Side-chain replacements in a nanobody against dihydroneopterin aldolase

Target, dihydroneopterin aldolase from a marine metagenome: MGKIYLNRAHFYAYHGCMEEEGVVGGGYVVDVVVEFDLSAVEKSHNLKDTVNYIKVFNCVKKEMKKPARLLETLLERTVSSLKKIHPSITSVEVKIEKTNPPIGGDVGSVAISKKV

Starting nanobody: EVQLQASGGGLVQAGGSLRLSCAASGRTPIILTEAWFRQAPGKEREFVTAISRLDGSTSYTDSVKGRFTISRDNAKNTVYLEMNSLKPEDTAVYYCATAWWSMSWLAEFAELYDYWGQGTQVTVSS

Predicted structure:
């Protein structure tokens, strides 16, 4: 079993249900762990056709570019898209952190995560 | 959308210096990474340098370390490339690129950048 880690990928994006969030945007941090079956890679002998961290990052980037009203929706969408990158993937875990959330008070960030 | 204007190229003798500028305009999203790439005739576009807006960290391809310096003017929304001790092999079209993401070891991959300038020609004669 192999693992790919995408640690603390920073994005500026336009998620949220508030009108201002869609115009102004905000900061986000995404962490990903992808597990995949190394035996499938060994059988193929073609490393270009396997999972790599560029493919993982591009997938996350595409999902982060599409505004979502709820972080939960973004999270579900991102997990689903990552699971589909390559058939050798056995597990995906995603954490999405929103910095400076518009929830009042002095909160640095909020985050949600899901593993499938 | 975002428009990037690269300028400051020209013809210079070996050992000389140039300063390239890349100004961002339009309804710009927040930029988190800024980079310079170059492409010589008949060659692939290659990474030169990048700067992160999050912590100011920089990276350089080995062939330009100690000769080139990337910097940023936040007030002018402009990134610069100071090129010193220029060599004929530095001859290329130089492109600036920006991204709304930041992740240090991905900065060298051109396909990950979101916005590109038109490029400015640098020619170094021997």
């Amino acid at each position: 079993m192999g693992k790919i880690y995408l640690n603390r990928a920073h994005f500026y994006a336009y998620h949220g249900c508030m009108e201002e969030e869609g115009v102004v945007g905000g900061g986000y941090v995404v962490d990903v762990v992808v597990e995949f079956d190394l035996s499938a890679v060994e059988k193929s002998h073609n490393l270009k056709d396997t999972v790599n961290y560029i493919k993982v990052f591009n997938c996350v980037k595409k999902e982060m570019k599409k505004p979502a009203r709820l972080l939960e929706t973004l999270l579900e969408r991102t997990v689903s898209s990552l699971k589909k990158i390559h058939p050798s993937i056995t597990s995906v875990e995603v954490k999405i952190e929103k910095t400076n959330p518009p929830i009042g008070g002095d909160v640095g960030s909020v985050a949600i995560s899901k593993k499938v | 959308e975002v428009q990037l204007q690269a300028s400051g190229g020209g013809l210079v003798q070996a050992g000389g210096s140039l300063r390239l500028s890349c100004a961002a305009s339009g309804r710009t999203p927040i930029i988190l990474t800024e980079a310079w790439f170059r492409q010589a005739p008949g060659k692939e576009r290659e990474f030169v340098t990048a700067i992160s807006r999050l912590d100011g960290s920089t990276s350089y391809t080995d062939s330009v370390k100690g000769r080139f310096t990337i910097s940023r003017d936040n007030a002018k929304n402009t990134v610069y490339l100071e090129m010193n001790s220029l060599k004929p092999e530095d001859t290329a079209v130089y492109y600036c690129a920006t991204a709304w993401w930041s992740m240090s070891w991905l900065a060298e991959f051109a396909e990950l950048y979101d916005y590109w300038g038109q490029g400015t020609q640098v020619t170094v004669s021997s």

The site on the target combines a strand and loop segment, Leu6 to Tyr12, with a helical face bearing hydrophobic Tyr53, Ile54 and Phe57 and positively charged Lys61 and Lys65. The binder engages it mainly through CDR3, assisted by CDR1 and CDR2. Numbering is sequential along each chain and follows no antibody scheme. All structures and interface effects described here are computed rather than measured.

1. The first candidate carries L112V. In the starting binder, Leu112 rests against target Ile54 and Phe57, and its backbone hydrogen-bonds to Lys61. Predicted binding is weaker, and the starting design remains the current lead. The variant cannot be placed reliably, but valine may be too short to reach the helix.

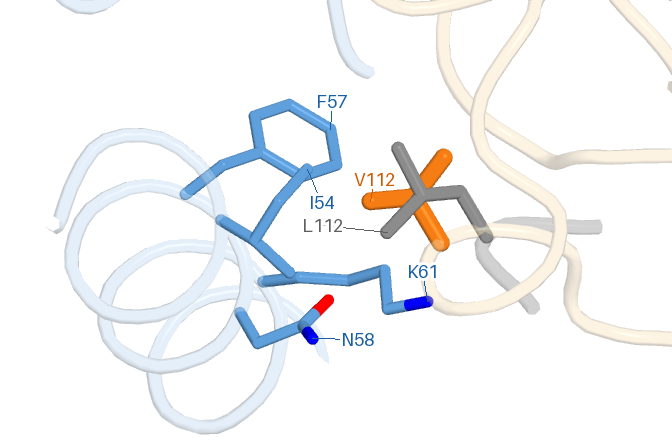
L112V near target Ile54, Phe57 and Lys61, with the old side chain gray, the new one orange and target residues blue. Here and below, any dashes link polar atoms that lie close in one sampled model; a bond that most other predictions lack is treated as absent in the text.

2. W100E replaces a tryptophan that contacts target Phe11, Lys61, Met64 and Lys65 and shares a backbone hydrogen bond with Tyr12. Predicted affinity increases, and this candidate becomes the current lead. Glu100 keeps the backbone bond and forms a salt bridge with target Lys65, which now also pairs with binder Asp114. Charge pairing appears to suit this lysine-bearing patch better than aromatic bulk.

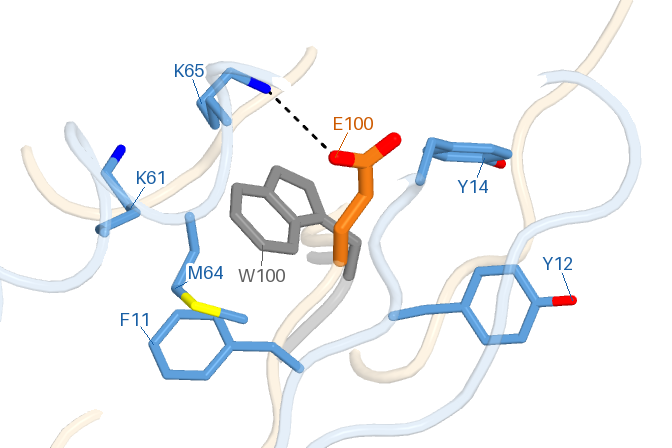
W100E beside target Phe11, Tyr12, Lys61 and Lys65.

3. F109M exchanges a ring lying against target Ile54 for a flexible chain. The replacement is computed to be unfavorable and is dropped. No dependable binding geometry emerges, so a preference for a rigid ring here is only an inference.

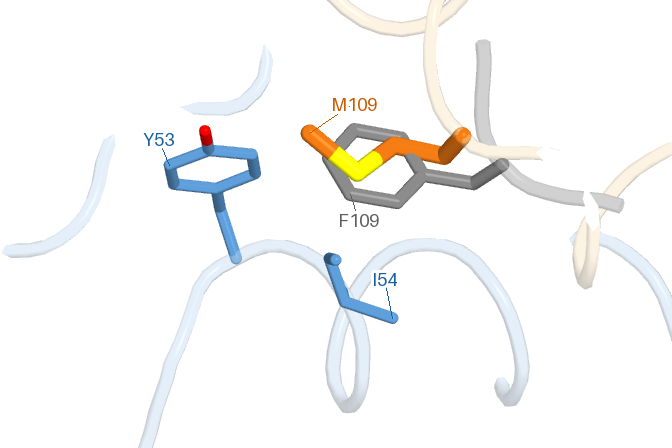
F109M beside target Tyr53 and Ile54.

4. E100W/W101F reverts the glutamate that bonds with target Tyr12 and Lys65, and shrinks the tryptophan touching Phe11, Phe57 and Lys61. Predicted binding is much weaker, so the current lead stands. The modelled complex is uncertain. Loss of charge and loss of ring surface could both contribute, and this candidate cannot separate them.

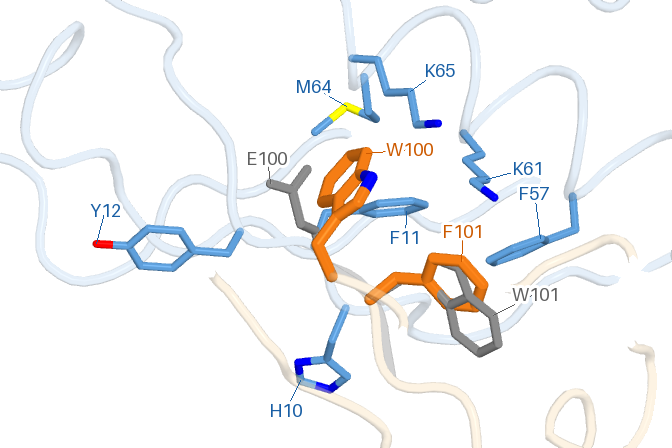
E100W/W101F among target Phe11, Phe57, Lys61 and Lys65.

5. S102I alters a serine whose backbone hydrogen-bonds to that of target His10. Predicted affinity decreases sharply, and serine stays. There is no trustworthy placement to inspect, although isoleucine, which branches close to the main chain, might crowd the backbone pairing.

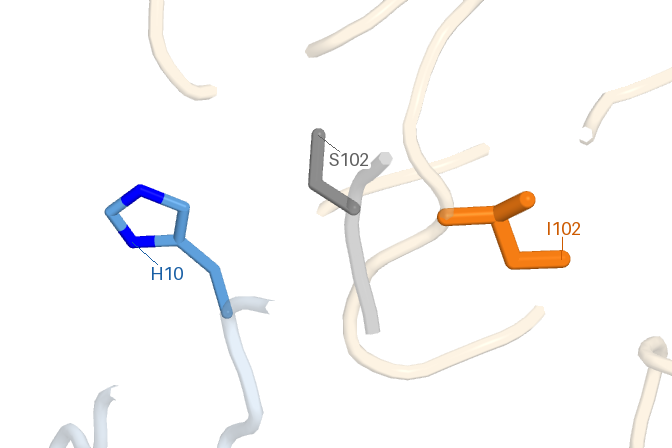
S102I near target His10, with the variant laid onto the earlier design's pose.

6. L112M replaces the leucine that, in the current lead, touches target Ile54, Phe57 and Asn58 and bonds through its backbone to Lys61. It is computed to be strongly unfavorable and is discarded. The new contacts are unresolved. Since methionine is also hydrophobic, leucine's shape probably matters.

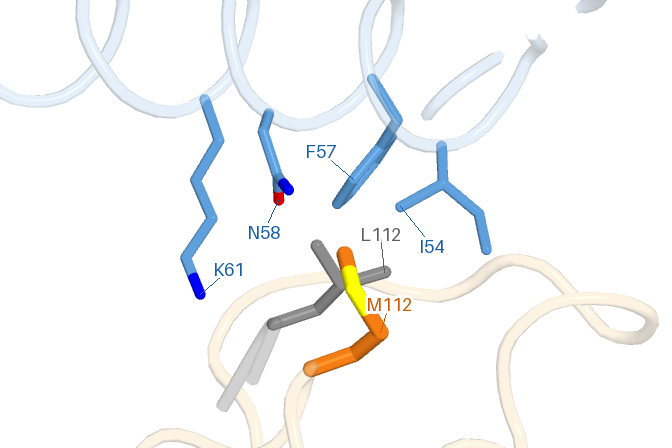
L112M beside target Ile54, Phe57, Asn58 and Lys61.

7. I30S puts a small polar residue in CDR1, where isoleucine leans on target Tyr12. Predicted binding is much stronger, and the replacement joins W100E in the current lead. Ser30 still touches Tyr12, while binder Arg27 gains contact with target Tyr14. Removing bulk may let the loop settle more closely against the target.

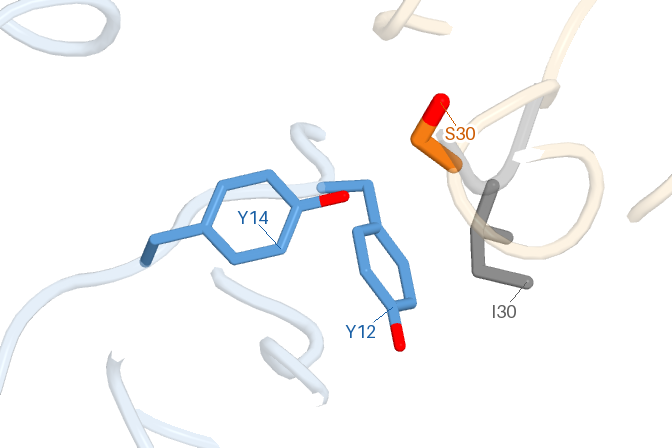
I30S beside target Tyr12 and Tyr14.

8. S30F/F109V enlarges the residue next to target Tyr12 and shrinks the one next to target Ile54. Predicted affinity decreases greatly, and neither replacement is kept. Phe30 reaches target Tyr12, Tyr14 and Val24, and Val109 still meets Ile54, so the contacts alone do not explain the result. Crowding in CDR1 or loss of the CDR3 ring could be responsible.

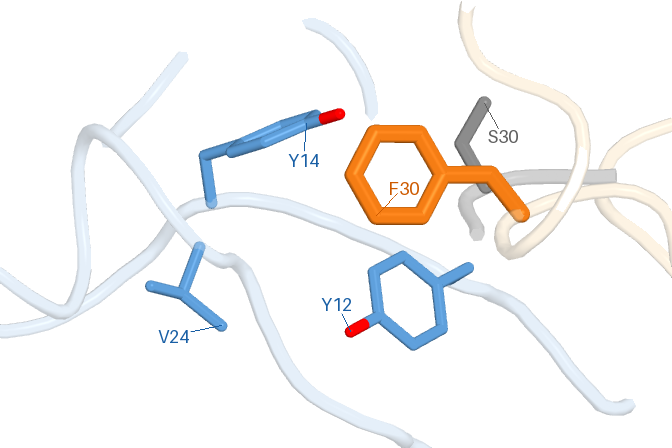
S30F beside target Tyr12, Tyr14 and Val24.

9. W101F/S102Y changes both the tryptophan against target Phe11, Phe57 and Lys61 and the serine paired with the His10 backbone. The combination is computed to be strongly unfavorable and is set aside. Tyr102 keeps the backbone bond and adds packing against target His10, whereas Phe101 loses contact with Lys61. That loss is a plausible cause, though this pair does not isolate it.

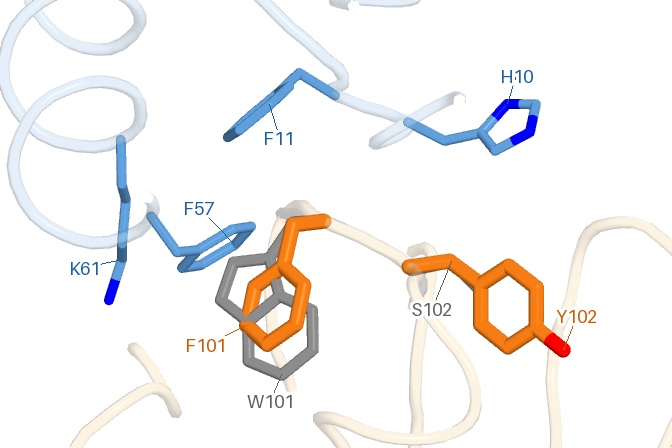
W101F/S102Y among target His10, Phe11, Phe57 and Lys61.

10. F109Y adds a hydroxyl to the ring contacting target Ile54. Predicted binding is essentially unchanged, and the current lead retains phenylalanine. Tyr109 preserves the contact and hydrogen-bonds to target Tyr53. The new bond may only repay the cost of taking these polar groups away from water.

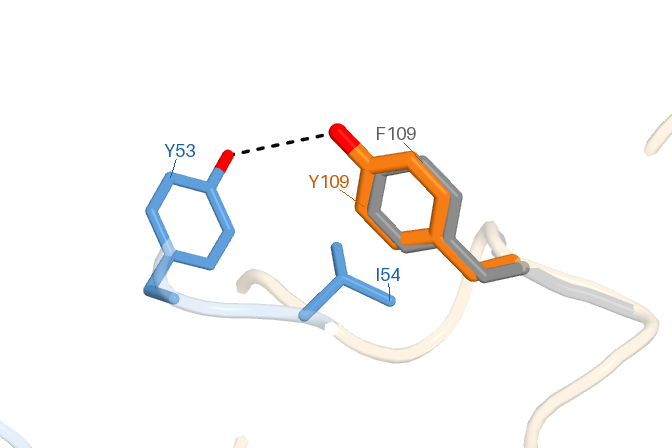
F109Y beside target Tyr53 and Ile54.

11. W101F now appears alone, reducing the ring system that meets target Phe11, Phe57 and Lys61. Predicted affinity decreases steeply, so tryptophan stays. Phe101 touches both target phenylalanines but no longer Lys61, suggesting that the larger indole is needed to span this patch. This replacement could by itself account for the outcome of candidate 9.

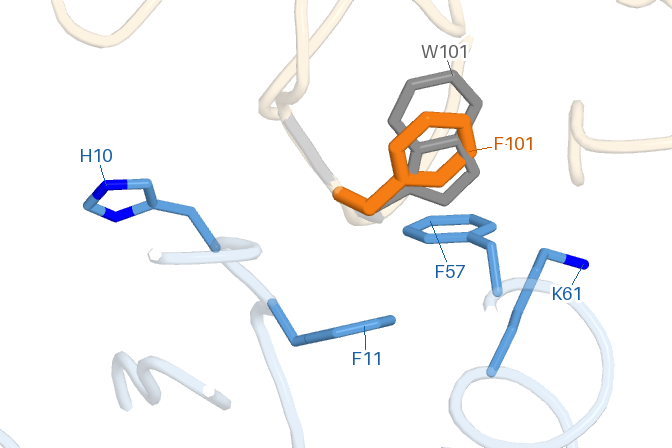
W101F beside target Phe11, Phe57 and Lys61.

12. S30D/D114Y places a charge beside target Tyr12 and removes the aspartate that forms salt bridges with Lys61 and Lys65. Predicted binding is far weaker, and the pair is rejected. Asp30 touches target Tyr12 and Tyr14. Tyr114 lies against Lys65 without either salt bridge, and binder Glu100 also loses its bridge to Lys65. Disruption of this charge network is the likely cause, although Asp30 may contribute.

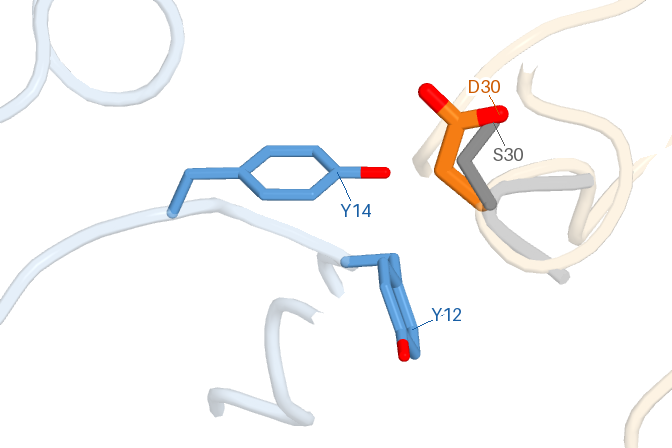
S30D beside target Tyr12 and Tyr14.

13. L112Y introduces an aromatic ring where leucine sits against target Ile54 and Phe57. The replacement is computed to be highly unfavorable, and leucine is retained. Tyr112 contacts target Ile54 and Asn58 but not Phe57. Binder Met103, Leu106 and Phe109 also lose their respective contacts with target Leu6, Tyr53 and Ile54, suggesting that the larger ring displaces much of CDR3.

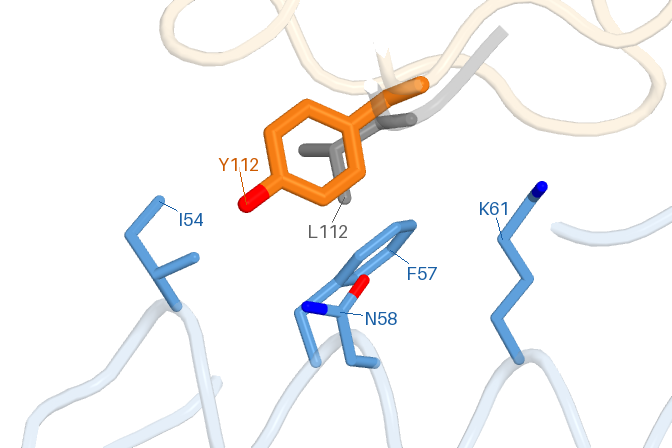
L112Y beside target Ile54, Phe57 and Asn58.

14. L54I/S102Y alters binder Leu54 in CDR2, which touches target His10, and Ser102, which pairs with that histidine's backbone. Predicted affinity increases, and both replacements enter the current lead. Binder Ile54 maintains its contact, and Tyr102 adds packing against His10 while keeping the backbone bond, although binder Trp105 loses contact with target Tyr53. Fuller coverage of the histidine may explain the gain, but neither replacement can be credited alone.

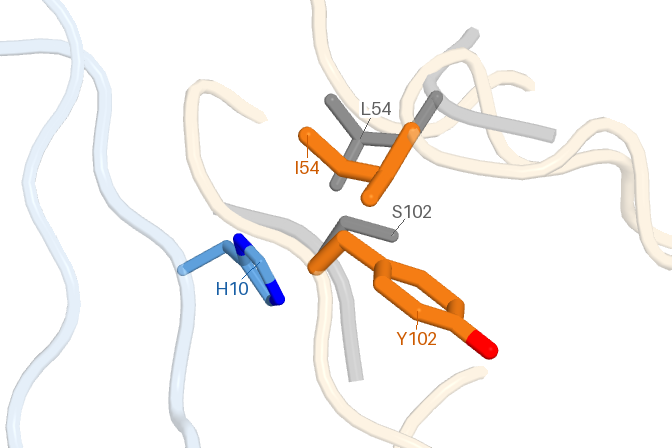
L54I/S102Y around target His10.

15. W101Y substitutes a phenol for the indole contacting target Phe11, Phe57 and Lys61. Predicted binding is much weaker, leaving the current lead in place. Like phenylalanine, Tyr101 keeps the aromatic contacts but misses Lys61, and binder Glu100 loses its salt bridge with target Lys65. A hydroxyl apparently cannot make up for the smaller ring.

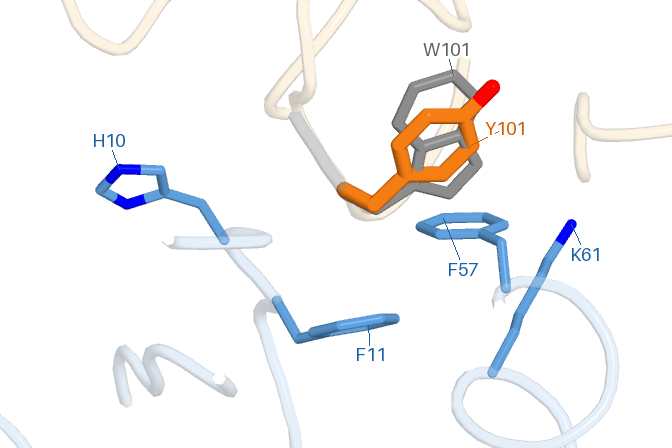
W101Y beside target Phe11, Phe57 and Lys61.

The best design overall is candidate 14, which carries I30S/L54I/W100E/S102Y. Its predicted binding is much stronger than that of the starting nanobody, and its interface is modelled with confidence.

Final nanobody: EVQLQASGGGLVQAGGSLRLSCAASGRTPSILTEAWFRQAPGKEREFVTAISRIDGSTSYTDSVKGRFTISRDNAKNTVYLEMNSLKPEDTAVYYCATAEWYMSWLAEFAELYDYWGQGTQVTVSS

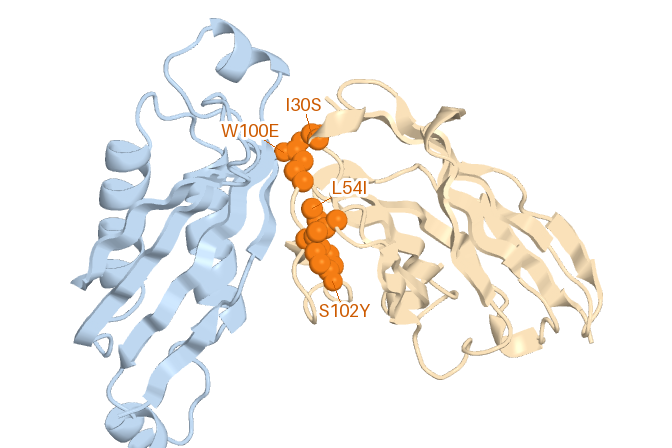
The final complex, with the target pale blue, the binder pale orange and the side chains that differ from the start as orange spheres.

Against this target, the predictions favor a CDR3 that pairs its backbone with target His10 and Tyr12 through positions 102 and 100, while covering the adjacent hydrophobic surface. Binder Trp101 and Leu112 appear especially sensitive to shape, and position 109 prefers an aromatic ring, either phenylalanine or tyrosine. Binder Met103 and Leu106 share this surface but are not varied. Acidic residues at binder positions 100 and 114 complement target Lys61 and Lys65. A small, neutral serine suits position 30, and binder Ile54 and Tyr102 are favored as a pair around target His10.

The predictions disfavor smaller rings at binder position 101, isoleucine at 102, methionine at 109, and valine, methionine or tyrosine at 112. Phenylalanine or aspartate at 30, valine at 109 and loss of the acid at 114 are also suspect, though that evidence comes only from paired replacements.